Designing a minibinder against a Sphingomonas serine hydrolase

The target is a serine hydrolase from Sphingomonas, possibly a single domain of it.

Target sequence: MDSRRLNLIALVPENAVSIFDRFREFPRFGEMQQIAVRGRTVAERNAMAARIDAAVSMSDRAVMLLAQGTACAAAAWWARLSPRSYTANVSGALLVAPEGAGRGRQSFASPKLTLPFPSIVVGADDEMQRLGVEWGSRLIDGPLLTTATAPTGRLRTIIERFTAAVVERDVEAAYRILHAIGDR

Starting binder sequence: MSKAELLEEFADDLEEIFDEAVASKDTSAEEVSDKFSSKLEEYLEAFEEVREEEGDDDEDEAEEFISDLFLIYAFFQVMMYDFFPRRQR

Folding the sequences together gives this model.
Amino acid sequence: MDSRRLNLIALVPENAVSIFDRFREFPRFGEMQQIAVRGRTVAERNAMAARIDAAVSMSDRAVMLLAQGTACAAAAWWARLSPRSYTANVSGALLVAPEGAGRGRQSFASPKLTLPFPSIVVGADDEMQRLGVEWGSRLIDGPLLTTATAPTGRLRTIIERFTAAVVERDVEAAYRILHAIGDR
Amino acid sequence: MSKAELLEEFADDLEEIFDEAVASKDTSAEEVSDKFSSKLEEYLEAFEEVREEEGDDDEDEAEEFISDLFLIYAFFQVMMYDFFPRRQR
Repeated sequence: MDSRRLNLIALVPENAVSIFDRFREFPRFGEMQQIAVRGRTVAERNAMAARIDAAVSMSDRAVMLLAQGTACAAAAWWARLSPRSYTANVSGALLVAPEGAGRGRQSFASPKLTLPFPSIVVGADDEMQRLGVEWGSRLIDGPLLTTATAPTGRLRTIIERFTAAVVERDVEAAYRILHAIGDR
Repeated sequence: MSKAELLEEFADDLEEIFDEAVASKDTSAEEVSDKFSSKLEEYLEAFEEVREEEGDDDEDEAEEFISDLFLIYAFFQVMMYDFFPRRQR
């Protein structure tokens, strides 16, 4: 009997198009709160951490963290700095890390230690895959798929198409912003 | 059958796999992961059949659908990892 509904917290870089909006359409999941990630200053990082703290502490059920792109580093940063009372309510983290996601470490550096909850890193960003090993994350790309009986080449192709689509959504968002700002 | 109906059926199938594994004492995380992967491949094949029947050649929508399928798959992989902690080897 599956009745374990999770509330969702989506960490999305400022001005990026969220890839997680589909989850709002599945009634088997709880409420989803999206938090824009901006961390150029200490004040911005602290404000974001306070929003994540509030979302976790006010949840009436366990939460799943969802992070996209450079926000993946923010998720790990928050997890390492937060009290166990907050991270204990997190059932897991899905860290979608296309090329470039590792740049989030410039704003959100954290120790390379096992995260306090299960996590999966998805995507092709080399730095994020390496960090995933240090974080104790499961990597859905390459070696982890070789334990499956299905052909690994097909699953690798699926992962590559997924990460390409995430990059394209980010490019489309940037194009819309430039269009709105630019002279027409 | 529409793309939205395929996504809903996929999520239902993964949930069923997860629920059966929770009820079983002999199922390993690797077996559950393999079943999730097999369902993903099955639904990709079903999606191609729908596109051919409808004559749909929108590549952007096809990539979005594949991304949505994979996102659901990855979500269930995280849930499985949380529920079936790895045993010492």

All structures and effects on binding described here are computed predictions, not measurements.

With the binder mutations Asp12→Glu, Glu30→Leu, Ser33→Ala and Tyr73→Ser, the first variant is predicted to bind more weakly than the starting sequence, which remains the working design. Glu12 keeps a salt bridge to target Arg28, and Leu30 finds target Val171 as the binder repositions. However, Ala33 lacks the hydroxyl that hydrogen-bonded to target Arg138, and Ser73 loses a faint contact with target Ile140.

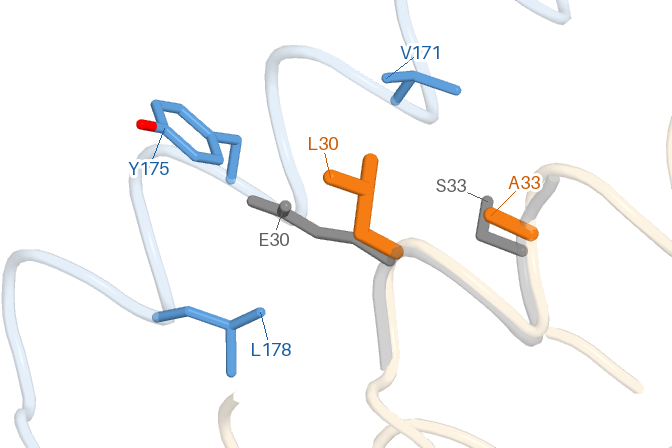
Glu30→Leu and Ser33→Ala near target Val171, Tyr175 and Leu178, with old side chains gray, new ones orange and target residues blue. The close-ups each come from a single predicted structure, whose polar contacts are dashed; the text follows the consensus of the predictions, so the two can differ.

Placing Asp12→Glu, Phe75→Val, Val78→Pro and Tyr81→Phe in the working design appears unfavorable to predicted binding. In the binder's third helix, Val75 cannot reach target Leu8 as phenylalanine did, and Pro78 gives up target Ala93 and Leu94. Positions 12 and 81 keep their partners. A less filled hydrophobic surface and proline's tendency to distort helices may both contribute.

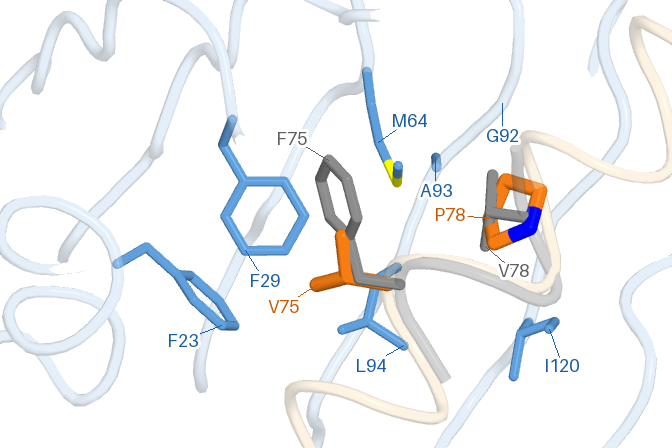
Val78→Pro and Phe75→Val beside target Phe23, Phe29, Met64 and Leu94.

The next mutations are Glu8→Leu, Ser67→Ala, Leu71→Met and Phe75→Thr, and the predicted verdict is strongly destabilizing. No reliable complex emerges, so only the old contacts offer clues. Glu8 paired with target Arg28, Leu71 lay against target Phe20 and Phe23, and Phe75 covered a broad greasy patch that small, polar threonine probably suits poorly.

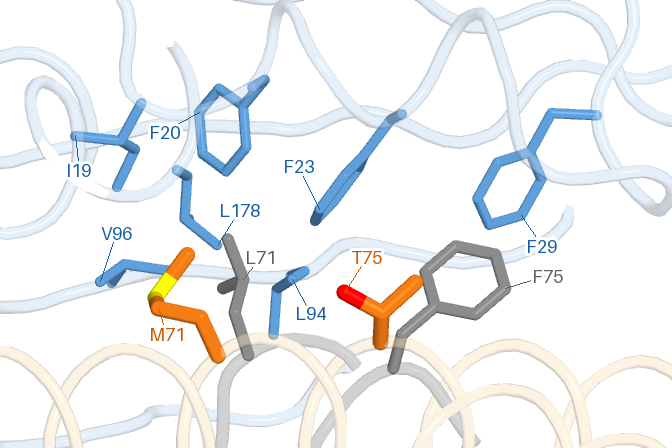
Leu71→Met and Phe75→Thr among target Phe20, Phe23 and Phe29.

The computed effect of Glu15→Gln, Glu41→Val, Phe75→Trp and Tyr81→Trp is reduced target engagement, again without a trustworthy arrangement. Gln15 removes a charge that paired with target Arg28, and the tryptophans enlarge two rings already touching the target. Smaller and larger replacements have now both appeared in losing variants, suggesting that phenylalanine fits position 75 well.

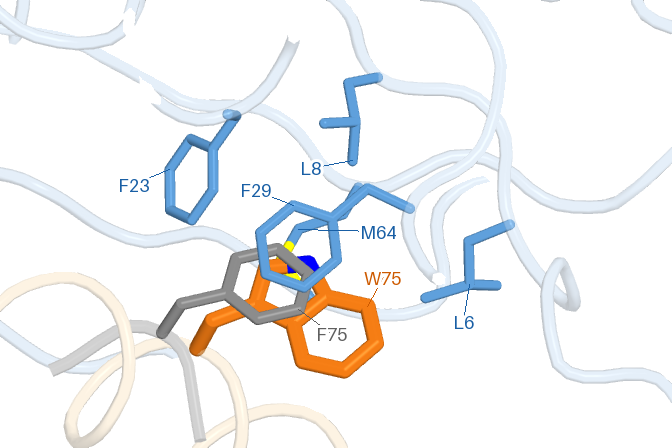
Phe75→Trp beside target Leu6, Leu8, Phe23, Phe29 and Met64.

After Glu15→Leu, Phe70→Met, Ile72→Arg and Asp82→Leu, the binder is expected to bind far more weakly, and it cannot be placed with confidence. Phe70 had rested against target Val122, Ile140 and Phe162, and Ile72 against target Phe26. Arg72 might bring a charge into that oily region, while Leu15 cannot form a salt bridge.

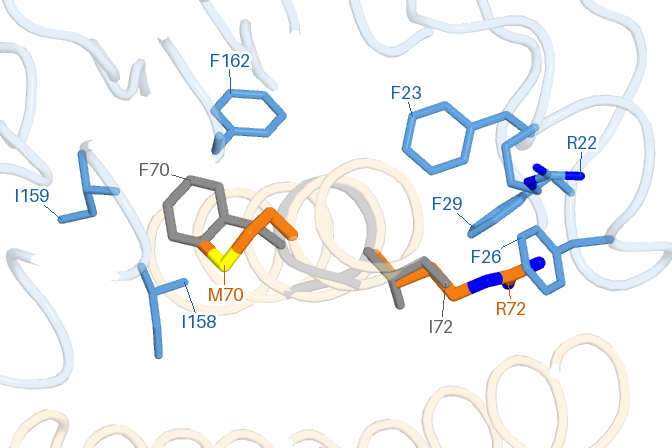
Phe70→Met and Ile72→Arg near target Phe23, Phe26 and Phe162.

It seems from the prediction that Glu15→Arg, Ser33→Lys, Glu41→Phe and Asp68→Leu together hinder binding. Phe41 gains target Thr163, and Arg15 hydrogen-bonds to the backbone of target Arg28. Yet the salt bridges from position 15 to Arg28 and from 68 to target Arg22 disappear, as does the hydrogen bond from 33 to target Arg138. These losses plausibly outweigh the gains.

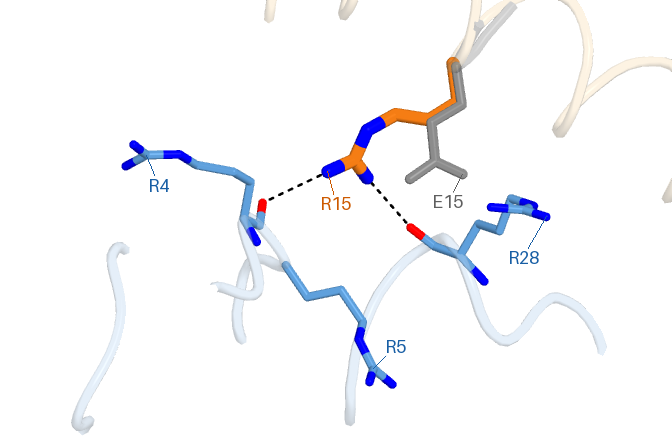
Glu15→Arg near target Arg4, Arg5 and Arg28.

For Ala4→Asp, Glu8→Gln, Asp68→Phe and Val78→Leu, the computed verdict is strongly stabilizing, and this variant becomes the working design. Phe68 trades its salt bridge for contact with target Arg22, Phe23 and Phe26, while Asp4, on the first helix, supplies a new salt bridge to Arg22. Gln8 hydrogen-bonds to target Arg28 and the backbone of target Glu25. The longer Leu78 keeps all of valine's partners and adds target Pro118 and Ser119. Fuller hydrophobic coverage with Arg22 still paired is a likely explanation, though no mutation can be credited alone.

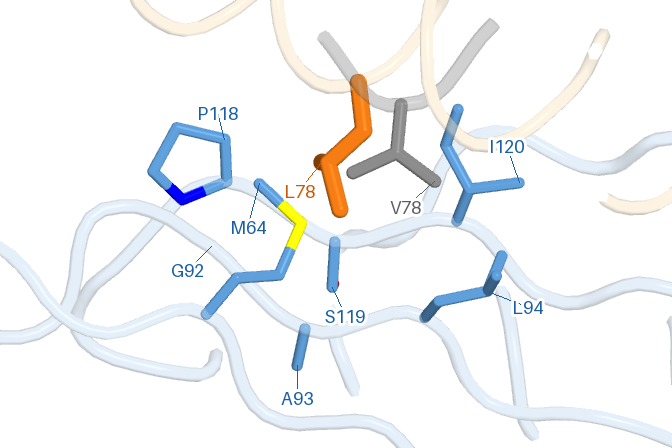
Val78→Leu against target Met64, Leu94, Pro118, Ser119 and Ile120.

With Leu44→Gln, Glu59→Asp, Phe68→Trp and Tyr73→Phe, modelled engagement falls far below that of the new working design. The binder sits differently, and Trp68 touches target Ile19 and Phe20 while losing Phe26, perhaps because its ring is too large for the earlier fit. Positions 44, 59 and 73 let go of target Phe162, Thr152 and Ile140, respectively.

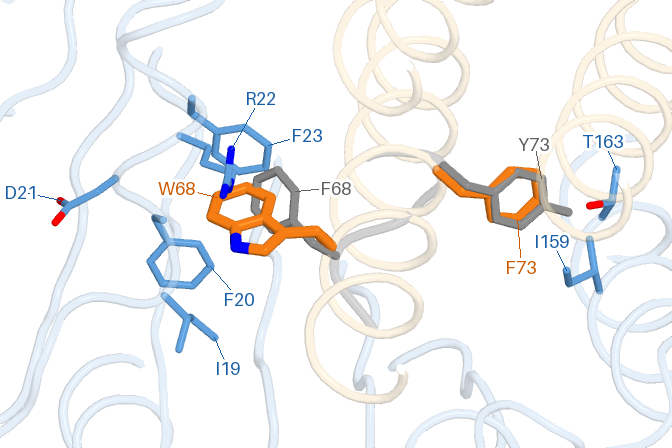
Phe68→Trp and Tyr73→Phe with target Ile19, Phe20, Arg22, Phe23 and Ile159.

Following Glu15→Tyr, Leu40→Glu, Leu78→Phe and Tyr81→Trp, predicted binding is much weaker, with no dependable docking. Leu78 was already closely surrounded by target residues, and Tyr81 lay against target Pro118 and Arg138, so enlarging both may crowd the site. Tyr15 also forfeits the charge pairing with target Arg28.

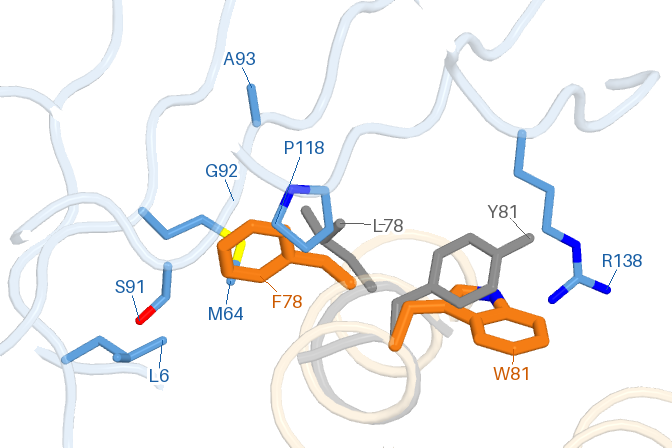
Leu78→Phe and Tyr81→Trp near target Met64, Gly92, Pro118 and Arg138.

Introducing Gln8→Glu, Asp19→Glu, Glu59→Asp and Phe68→Asp looks unfavorable to computed binding. Two of these restore starting residues. Asp68 regains its salt bridge to target Arg22 but leaves Phe23 and Phe26, Glu8 loses glutamine's hydrogen bonds, and Glu19 barely reaches target Met1. This hints that covering the aromatic patch is worth more than a charge pair at position 68.

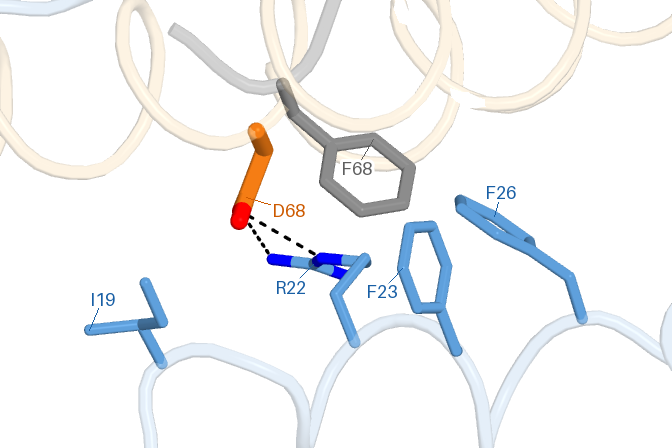
Phe68→Asp beside target Arg22, Phe23 and Phe26.

The combination Asp4→Trp, Asp34→Gln, Ser37→Leu and Arg86→Ile is predicted to be destabilizing. Only position 4 steadily touches the target, exchanging its salt bridge with Arg22 for contact with Glu25 and Phe26. The binder also moves, and its Tyr73 leaves target Ile140. Losing the charge partner for Arg22 is one plausible cause.

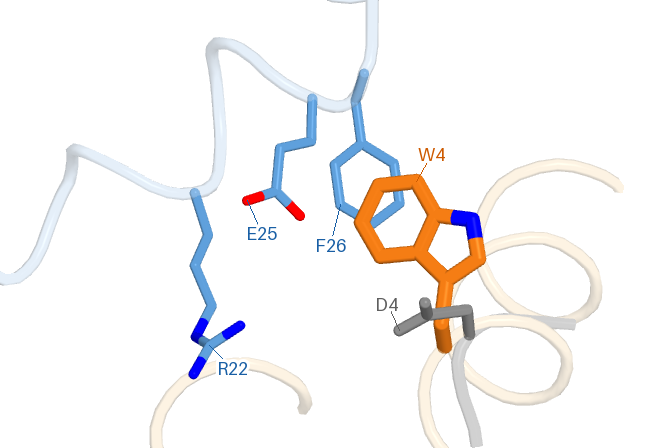
Asp4→Trp beside target Arg22, Glu25 and Phe26.

Under Glu49→Asp, Ser67→Gln, Ile72→Ser and Tyr81→Met, predicted engagement improves, and all four mutations are carried into the working design. Gln67 keeps target Leu145 and is long enough to hydrogen-bond to the backbone of target Pro143. Flexible Met81 adds target Ile120 to tyrosine's partners, Pro118 and Arg138. Ser72 gives up target Phe26, but binder Phe68 now reaches target Phe29, possibly using the freed space. Asp49 has no lasting contact.

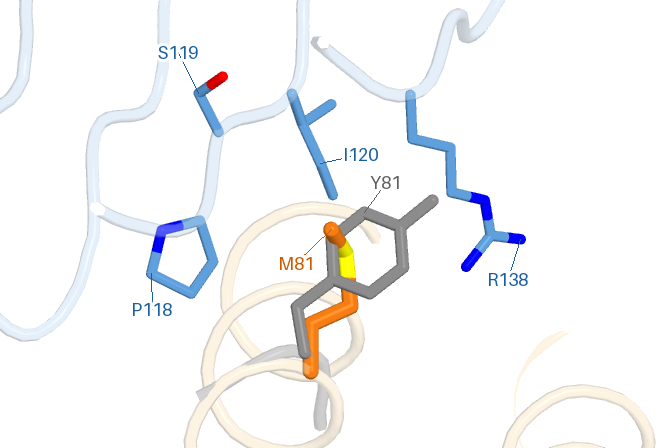
Tyr81→Met against target Pro118, Ser119, Ile120 and Arg138.

Once Glu64→Ile, Phe65→Tyr, Phe68→Arg and Gln77→His are introduced, the binder is expected to bind far more weakly. Arg68 abandons the target's phenylalanines and puts a positive charge near target Arg22, where repulsion is likely. His77 loses glutamine's hydrogen bond to target Arg138, and the binder settles in a different position. Neither Ile64 nor Tyr65 holds a contact.

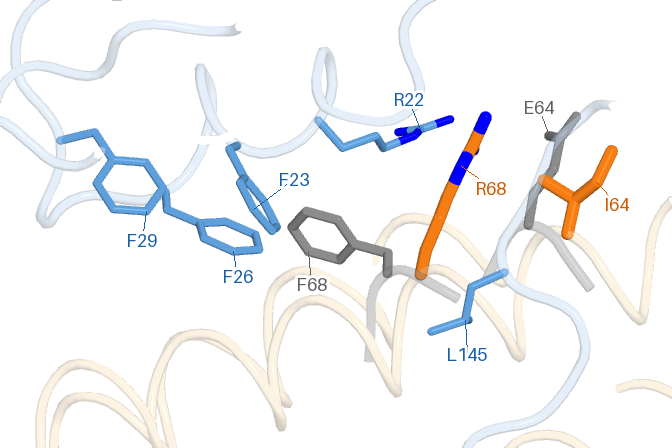
Phe68→Arg and Glu64→Ile with target Arg22, Phe23, Phe26, Phe29 and Leu145.

Ser33→Trp, Ser37→Ala, Glu63→Gln and Phe76→His appear, in the prediction, highly unfavorable to binding. Trp33 touches target Arg138 without serine's hydrogen bond, His76 stays against target Phe29, and positions 37 and 63 lose only glancing contacts. The binder is displaced, but these modest local changes do not readily explain so large a drop.

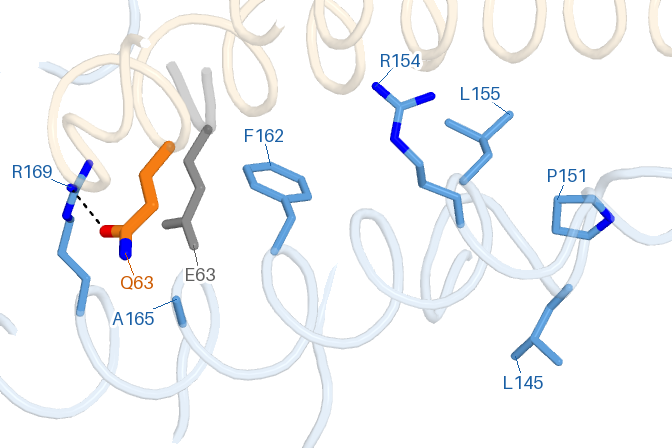
Glu63→Gln near target Leu145, Pro151, Arg154 and Leu155.

For Leu7→Phe, Asp12→Tyr, Phe70→Ala and Asp82→Asn, the modelled verdict is sharply destabilizing. Ala70 keeps only target Phe162, losing Gly142, Pro143 and Ile158, and probably leaves a gap. As the binder shifts, Tyr12 meets target Pro27 instead of pairing with Arg28, and Phe7 slips off target Phe26. A new hydrogen bond from Asn82 to the backbone of target Ser91 apparently cannot compensate.

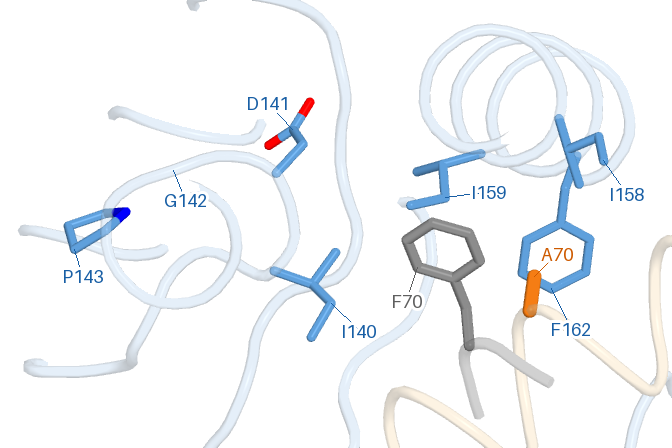
Phe70→Ala near target Gly142, Pro143, Ile158 and Phe162.

The computed effect of Asp12→Glu, Ile66→Glu, Tyr73→Phe and Leu78→Pro is greatly reduced engagement, with no credible complex. Glu66 puts a charge where isoleucine met target Leu155, and Phe73 removes a hydroxyl from the ring that lay against target Ile140 and Phe162. Pro78 shortens a deeply engaged side chain and may bend the helix, consistent with the earlier proline variant.

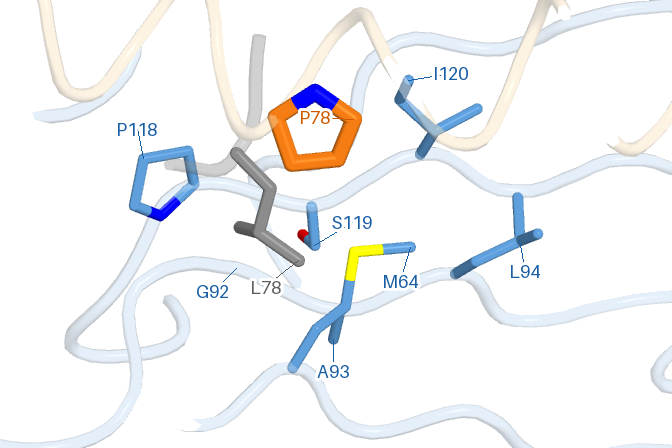
Leu78→Pro beside target Met64, Leu94, Pro118 and Ile120.

The best design overall carries Ala4→Asp, Glu8→Gln, Asp68→Phe and Val78→Leu, together with Glu49→Asp, Ser67→Gln, Ile72→Ser and Tyr81→Met. It is predicted to bind far better than the starting binder, with a confidently modelled interface.

Final binder sequence: MSKDELLQEFADDLEEIFDEAVASKDTSAEEVSDKFSSKLEEYLEAFEDVREEEGDDDEDEAEEFIQFLFLSYAFFQLMMMDFFPRRQR

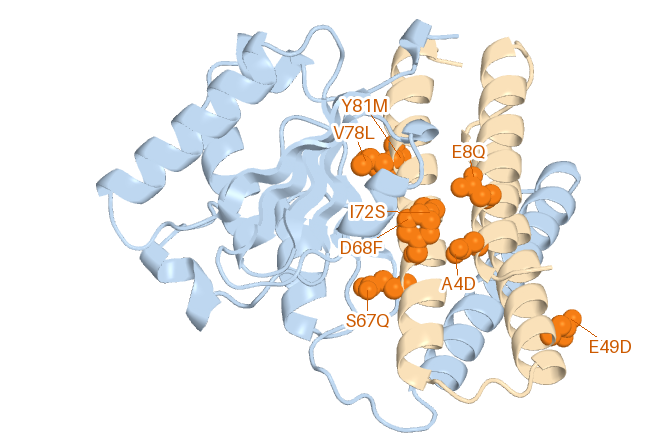
The final complex, with the target pale blue, the binder pale orange and side chains that differ from the start as orange spheres.

Because every variant combines mutations, the preferences at single positions are inferences. The predictions favor a closely fitted hydrophobic face on the binder's third helix. Phe68, Leu71 and Phe75 cover the target's aromatic cluster of Phe20, Phe23, Phe26 and Phe29. Leu78 and Met81 supply medium, adaptable side chains around target Met64, Leu94, Pro118 and Ile120. Ile66, Phe70 and Tyr73, helped by Leu44 on the second helix, cover target Ile140, Leu155, Ile158 and Phe162.

Around this core, the predictions favor acidic or hydrogen-bonding partners for the target's arginines: binder Gln8, Asp12 and Glu15 for Arg28, and Ser33 and Gln77 for Arg138. Gln67 adds a bond to the target backbone. Asp4 paired with target Arg22 when introduced, though that contact is not listed among those of the final model. The predictions argue against charge at binder positions 66 and 68, shrinking 70 or 75, proline at 78, oversized rings at 68, 75, 78 or 81, and stripping the target's arginines of their partners.